The target is a bacterial RelE family toxin from a type II toxin-antitoxin system. Its binding site is a mostly helical surface beside a strand, where hydrophobic side chains lie among lysines and an arginine.

Target sequence: MYNLKFKQSVAKDLKKIGREEGEKILKAIKEKLLPDPSCGKGLKGNLAAIWSFRTGDYRVLYTFNDSELVVLVLRIGHRREVYER

Starting design, a 65-residue minibinder: QEEEEEEEARALLRRLFPDIFREERRKYGDRFSALYFRVGDEILFLLTDPDGNLLEVLEAPDPSQ

Backbone model:
Amino acid sequence: MYNLKFKQSVAKDLKKIGREEGEKILKAIKEKLLPDPSCGKGLKGNLAAIWSFRTGDYRVLYTFNDSELVVLVLRIGHRREVYER
Amino acid sequence: QEEEEEEEARALLRRLFPDIFREERRKYGDRFSALYFRVGDEILFLLTDPDGNLLEVLEAPDPSQ
């Protein structure tokens, strides 16, 4: 139901991660995150309402809007690196 | 290795989206790139400019099915 969109820089994130791991992450996004975007964790102290979805050692930073039915992925990265920008 | 993956992605893009491939080559010449990911029954393409910024996202049924 939700449409998946990516911020422009996410292509670089996925290129760094590589095809094999990227396929697993994208599958998890489509199978788990899109059906229920509230399944992630809202980040405290973030006025932009950024959320984090966990899949393996990776984290997907995203926002979603129930009015437009869009999940916008902002960043994808390893759990140790994704919050550092 | 990276050149092989890009060549594979361009070949697959040309096969699945020949008109789009031709138009992106016309617009950006040799400087656009493509990534692909197999997700479920589909292939997801991310087309990028020379700086790695996302230009387009394309989806097609996976022909290996």
């Amino acid at each position: 139901m939700y449409n998946l969109k990516f911020k422009q820089s996410v292509a670089k994130d996925l290129k760094k991660i590589g095809r094999e791991e990227g396929e697993k992450i994208l599958k998890a996004i489509k199978e788990k995150l899109l059906p229920d975007p509230s399944c992630g964790k809202g980040l405290k102290g973030n006025l932009a309402a950024i959320w984090s979805f966990r899949t393996g050692d990776y984290r997907v930073l995203y926002t979603f809007n129930d009015s437009e039915l869009v999940v916008l992925v902002l960043r994808i990265g390893h759990r140790r690196e994704v919050y550092e920008r | 290795q990276e050149e092989e993956e890009e060549e594979e992605a361009r070949a697959l893009l040309r096969r699945l989206f020949p008109d789009i491939f031709r138009e992106e080559r016309r617009k950006y010449g040799d400087r656009f790139s493509a990534l692909y990911f197999r997700v479920g029954d589909e292939i997801l393409f991310l087309l990028t400019d020379p700086d790695g910024n996302l230009l387009e996202v394309l989806e097609a049924p996976d022909p290996s099915q």

Every structure and binding outcome here comes from prediction, with nothing measured. At the start, the binder's first strand lays F37 and V39 against the target's helical face, its loop residue L54 sits by target F6, Q8 and A11, and its glutamates pair with target K15, R19 and K30. Replacements always refer to the binder, and each round is built on and compared with the best design so far.

Round 1 makes L44W, and computed binding goes up. On the binder's second strand, leucine reached only target L26, whereas tryptophan spans target L4, L26 and K30. The broader nonpolar contact seems to outweigh the loss of binder E59's salt bridge to K30. W44 is carried forward.

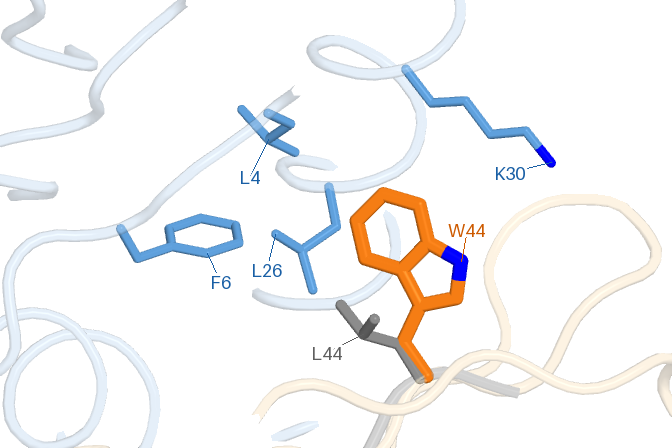
L44W beside target L4, F6, L26 and K30, with the old side chain gray, the new one orange and target residues blue. In every panel, a dashed line is a polar contact in that particular model; only those that persist from model to model count as bonds in the text.

With E24A+Y36A+L46F in round 2, computed binding rises again. On the second strand, F46 trades leucine's contact with target A11 for F6, L14 and L26. A36 largely gives up tyrosine's hold on target R19, which binder E5 now engages, and helix position 24 has no steady target contact. All three replacements stay, though their shares of the gain are unknown.

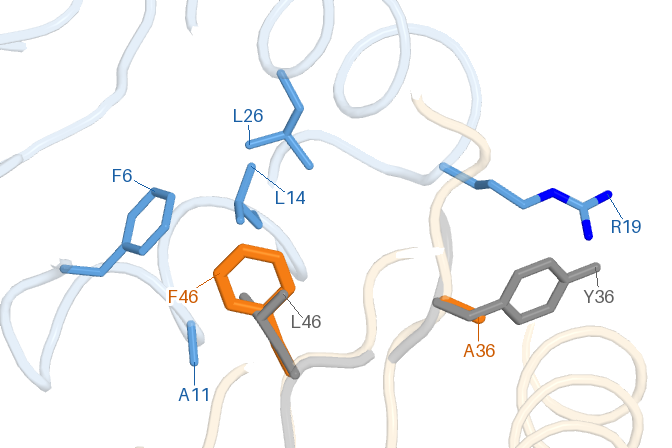
L46F and Y36A with target F6, A11, L14, R19 and L26.

Round 3, A36Y+F46L+L58I, also raises computed binding. Y36 returns to target R19 and L46 to target A11, while I58 on the third strand has no steady contact. Binder E2 gains contact with target K15, and binder N53 hydrogen-bonds to target K12. Evidently F46's wider reach is not essential. The best design so far is now E24A+L44W+L58I.

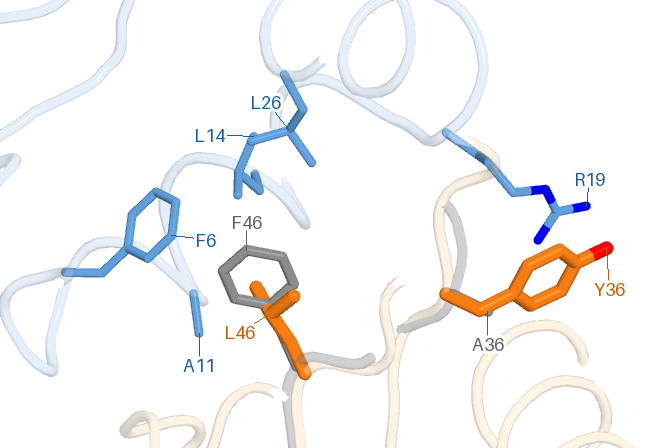
F46L and A36Y with target F6, A11, L14, R19 and L26.

E6A+G40N+L54F sends computed binding sharply down in round 4. A6 loses the first helix's salt bridge to target K15, and F54 keeps its backbone hydrogen bond to target Q8 but leaves A11. Loop residue N40 gains contacts with target K27 and E31, which apparently cannot compensate.

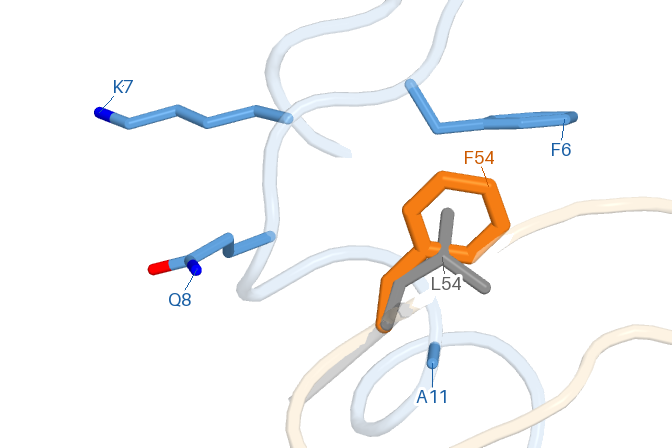
L54F with target F6, K7, Q8 and A11.

Round 5 tests Y36A alone and leaves computed binding about level. Alanine only grazes target R19 and E23, and the contacts of binder E8 with target R19 and binder F37 with target L14 lapse. The tyrosine ring thus appears dispensable, but with no gain, Y36 stays.

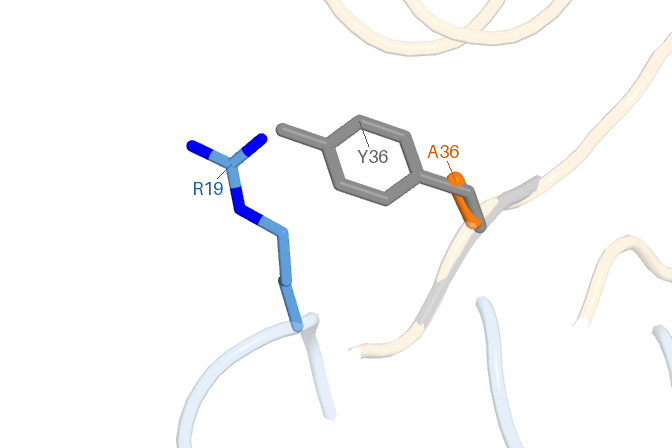
Y36A beside target R19.

In round 6, L35H lowers computed binding. Both side chains rest against target K15 from the first strand, and binder D51 even gains a backbone hydrogen bond to target K12. The contacts do not explain the drop, though leucine may suit the lysine's hydrocarbon stem better than a polar ring does.

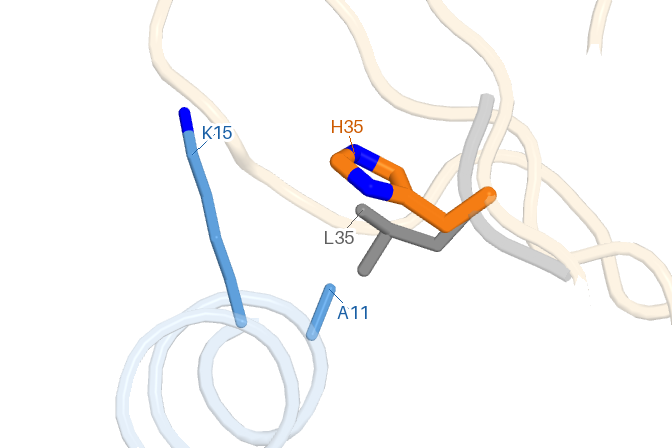
L35H with target A11 and K15.

Round 7 brings R10I+L54V+S64P and a large fall in computed binding. The shorter V54 keeps target Q8 and A11 but no longer reaches F6. Positions 10 and 64 have no steady target contact, yet the first helix changes partners, as binder E6 moves from target K15 to R19 and binder E8 loses R19. Either disturbance could contribute.

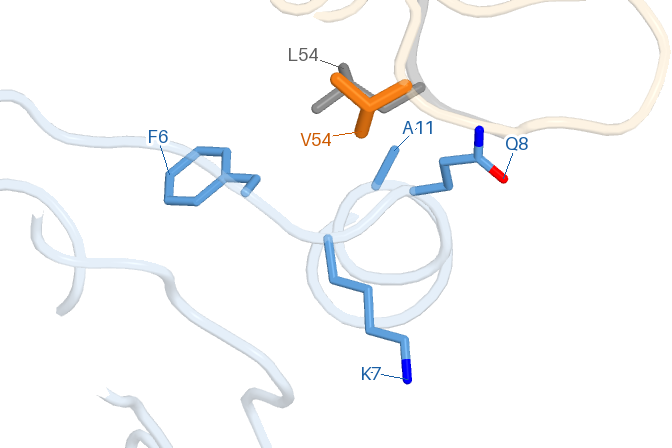
L54V with target F6, K7, Q8 and A11.

For E5D+L35D+L46N in round 8, computed binding drops steeply, and the binder has no reliable placement. E5 had no steady contact, but L35 and L46 lay against target K15 and A11. Making both leucines polar plausibly spoils that nonpolar surface, even with an acid offered to the lysine.

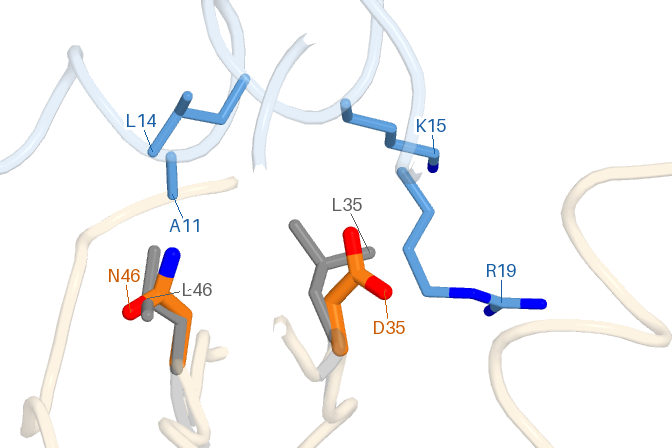
L35D and L46N, laid onto the earlier design's pose, with target A11, L14, K15 and R19.

Round 9 combines L16R+W44L+L54V, and computed binding goes far down, again without a trustworthy pose. The variant gives up tryptophan's reach over target L4, L26 and K30 and shortens the side chain facing target F6. R16 also adds charge at a helix position that had no steady target contact, possibly unsettling the fold.

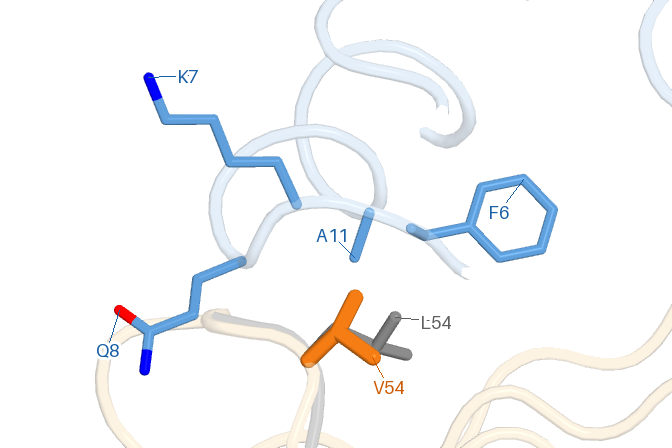
L54V with target F6, K7, Q8 and A11.

V39I+E42D+G52E, in round 10, cuts computed binding heavily. I39 keeps target L26 and K27 but exchanges K30 for E23, while D42 preserves the salt bridge to K30. Loop residue E52, replacing a glycine that hardly met the target, pairs with target K15 as the first helix loses K15 and R19. The new bridge may merely displace older ones, and the loop may need glycine's flexibility.

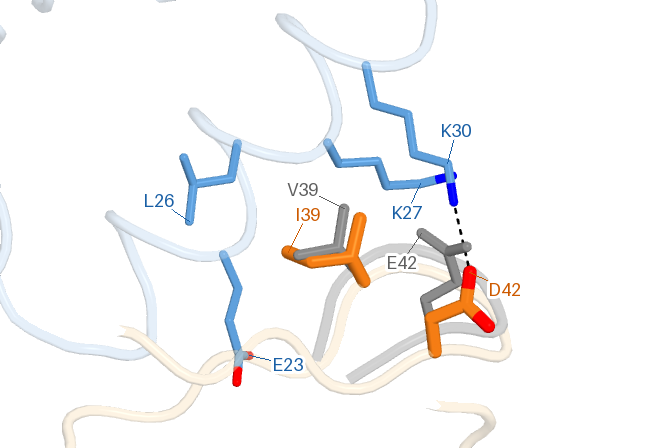
V39I and E42D with target E23, L26, K27 and K30.

In round 11, R38N+W44F+L54T takes computed binding a long way down and leaves the pose uncertain. R38 had bonded to target E23 through the backbone. F44 offers a smaller ring to the patch around target L26, and T54 brings a hydroxyl to the spot by target F6, so weaker hydrophobic packing is one likely cause.

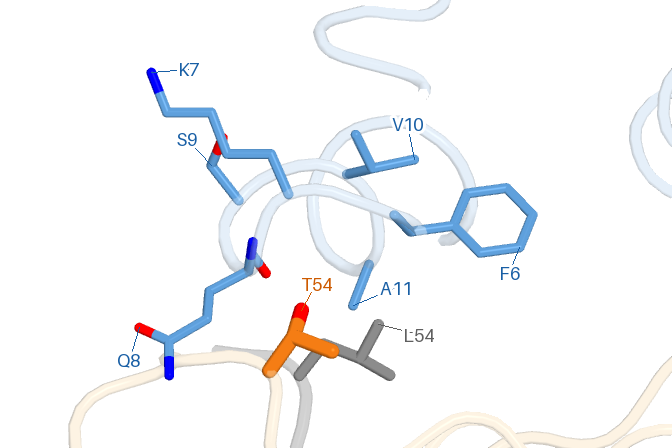
L54T, laid onto the earlier design's pose, with target F6, K7, Q8 and A11.

Round 12 tries E6T+L35K+F37K. Computed binding plunges, and no dependable pose emerges. F37 had covered target L14, R19, G22, E23 and L26, while E6 and L35 met target K15. Removing an acid and putting lysines in place of hydrophobic residues probably costs packing and repels this basic surface.

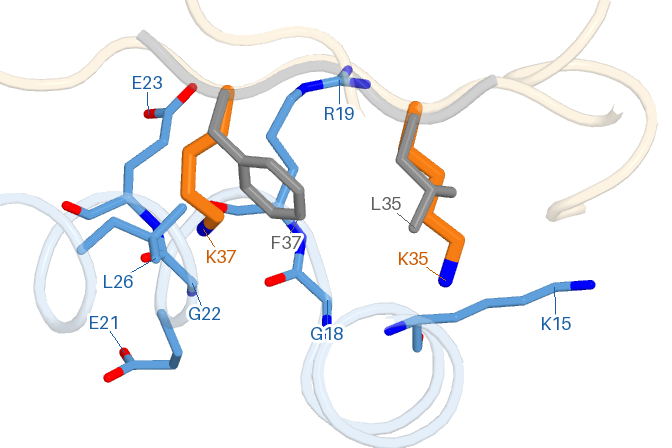
F37K and L35K, laid onto the earlier design's pose, with target K15, R19, G22, E23 and L26.

With Y36D+G52S+L54F in round 13, computed binding is far lower. D36 forms a salt bridge with target R19, and S52 only brushes target Q8. F54 abandons target F6, Q8 and A11 for L72, while binder N53 and L55 make backbone bonds to Q8 and F6. This slip of the loop may cost more than the salt bridge supplies.

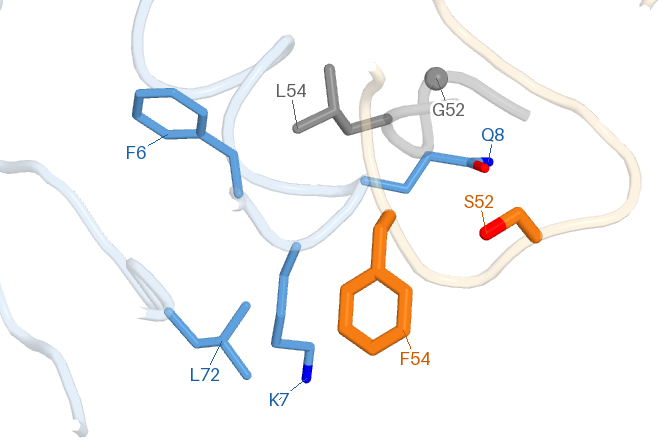
L54F and G52S with target F6, K7, Q8 and L72, the old binder laid onto the new pose.

Round 14, Y36A+W44L+T48I, brings computed binding down. A36 again loosens contact with target R19, and position 48 only skims target A11 before and after. L44 loses target L4 and L26 and scarcely meets K30, which binder E59 reclaims. Given rounds 1 and 5, the missing tryptophan is the likeliest cause.

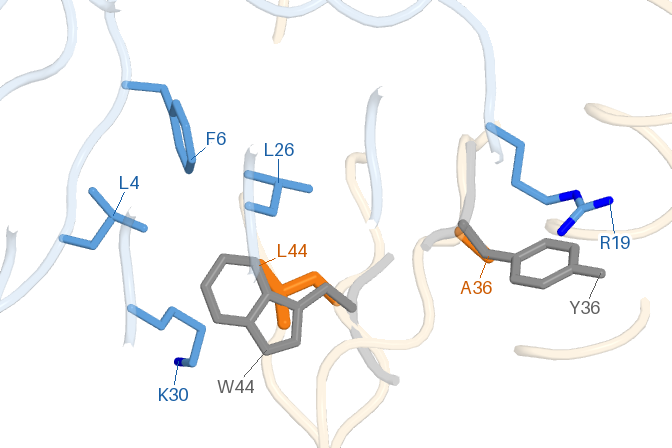
W44L and Y36A with target L4, F6, R19, L26 and K30.

R38K makes little difference to computed binding in round 15. This first-strand position keeps both its positive charge and its backbone hydrogen bond to target E23, a bond that should not depend on arginine. R38 stays.

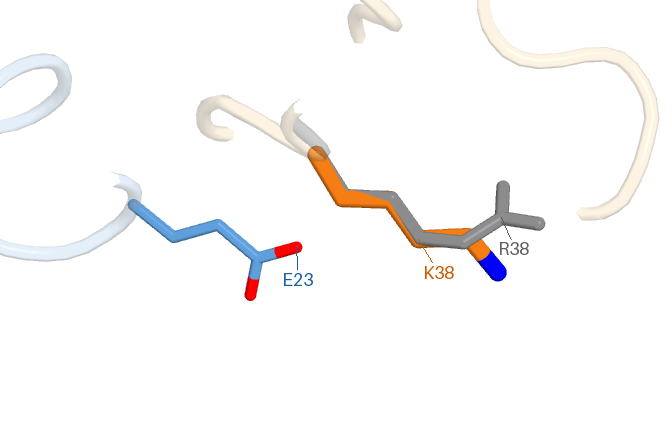
R38K beside target E23.

After L35M+R38E+L54V in round 16, computed binding falls greatly. M35 extends from target K15 to A11 and L14, E38 retains the backbone bond to target E23, and V54 keeps all of leucine's partners. Binder E2 and N53 lose target K15 and K12, but the contacts hardly explain so large a drop. Repulsion between E38 and target E23 is one possibility.

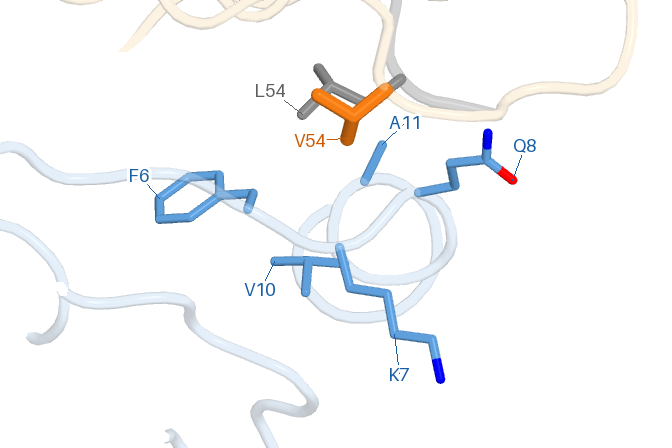
L54V with target F6, K7, Q8, V10 and A11.

Round 17 introduces E6Y+Y36A+L46F, and computed binding declines. F46 reaches target F6, L14 and L26 as in round 2, and A36 is barely in contact with target R19. Y6 cannot keep the salt bridge to target K15, and binder E2 lets go of K15 too. That loss may matter, though it is not tested alone.

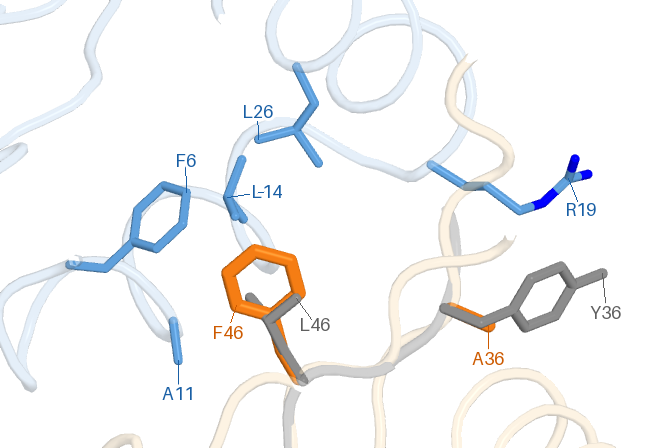
L46F and Y36A with target F6, A11, L14, R19 and L26.

The best design overall comes from round 3 and carries E24A+L44W+L58I. Its computed binding is far above that of the start, and its interface is confidently predicted.

Final design: QEEEEEEEARALLRRLFPDIFREARRKYGDRFSALYFRVGDEIWFLLTDPDGNLLEVIEAPDPSQ

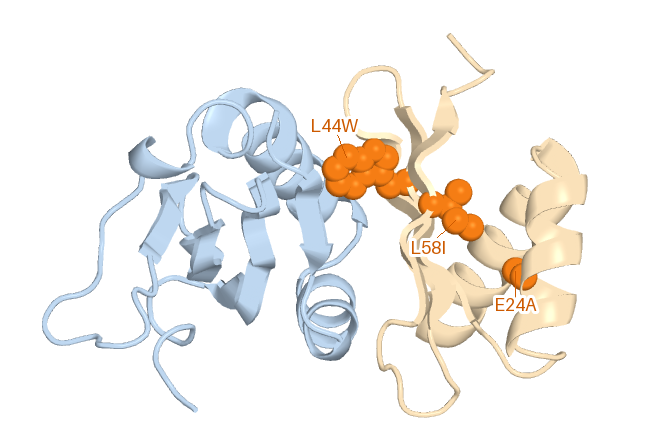
The final complex, with the target pale blue, the binder pale orange and side chains that differ from the start as orange spheres.

The predictions favor a hydrophobic binder face bordered by acids. The clearest preference is tryptophan at binder position 44, covering target L4, L26 and K30. Beside it, aromatic F37 and compact V39 cover the helical face around target L26. Leucine is favored at 35 against target K15, and at 54 against target F6, Q8 and A11. Every variant replacing L54 has much lower computed binding, although each carries other replacements too. Around the edge, binder E6 pairs with target K15, E8 with R19, and D41 and E42 with K30.

There is some freedom as well: position 36 accepts alanine, 38 accepts lysine, and both leucine and phenylalanine appear at 46 in improved designs. A24 and I58 have no steady target contact, and their separate effects are unknown. The predictions argue against polar or charged side chains at 35, 37 and 46, shrinking W44, removing the acid at 6, and disturbing the loop from G52 to L54. A new salt bridge or hydrogen bond is no assurance of better computed binding when existing contacts are lost alongside it.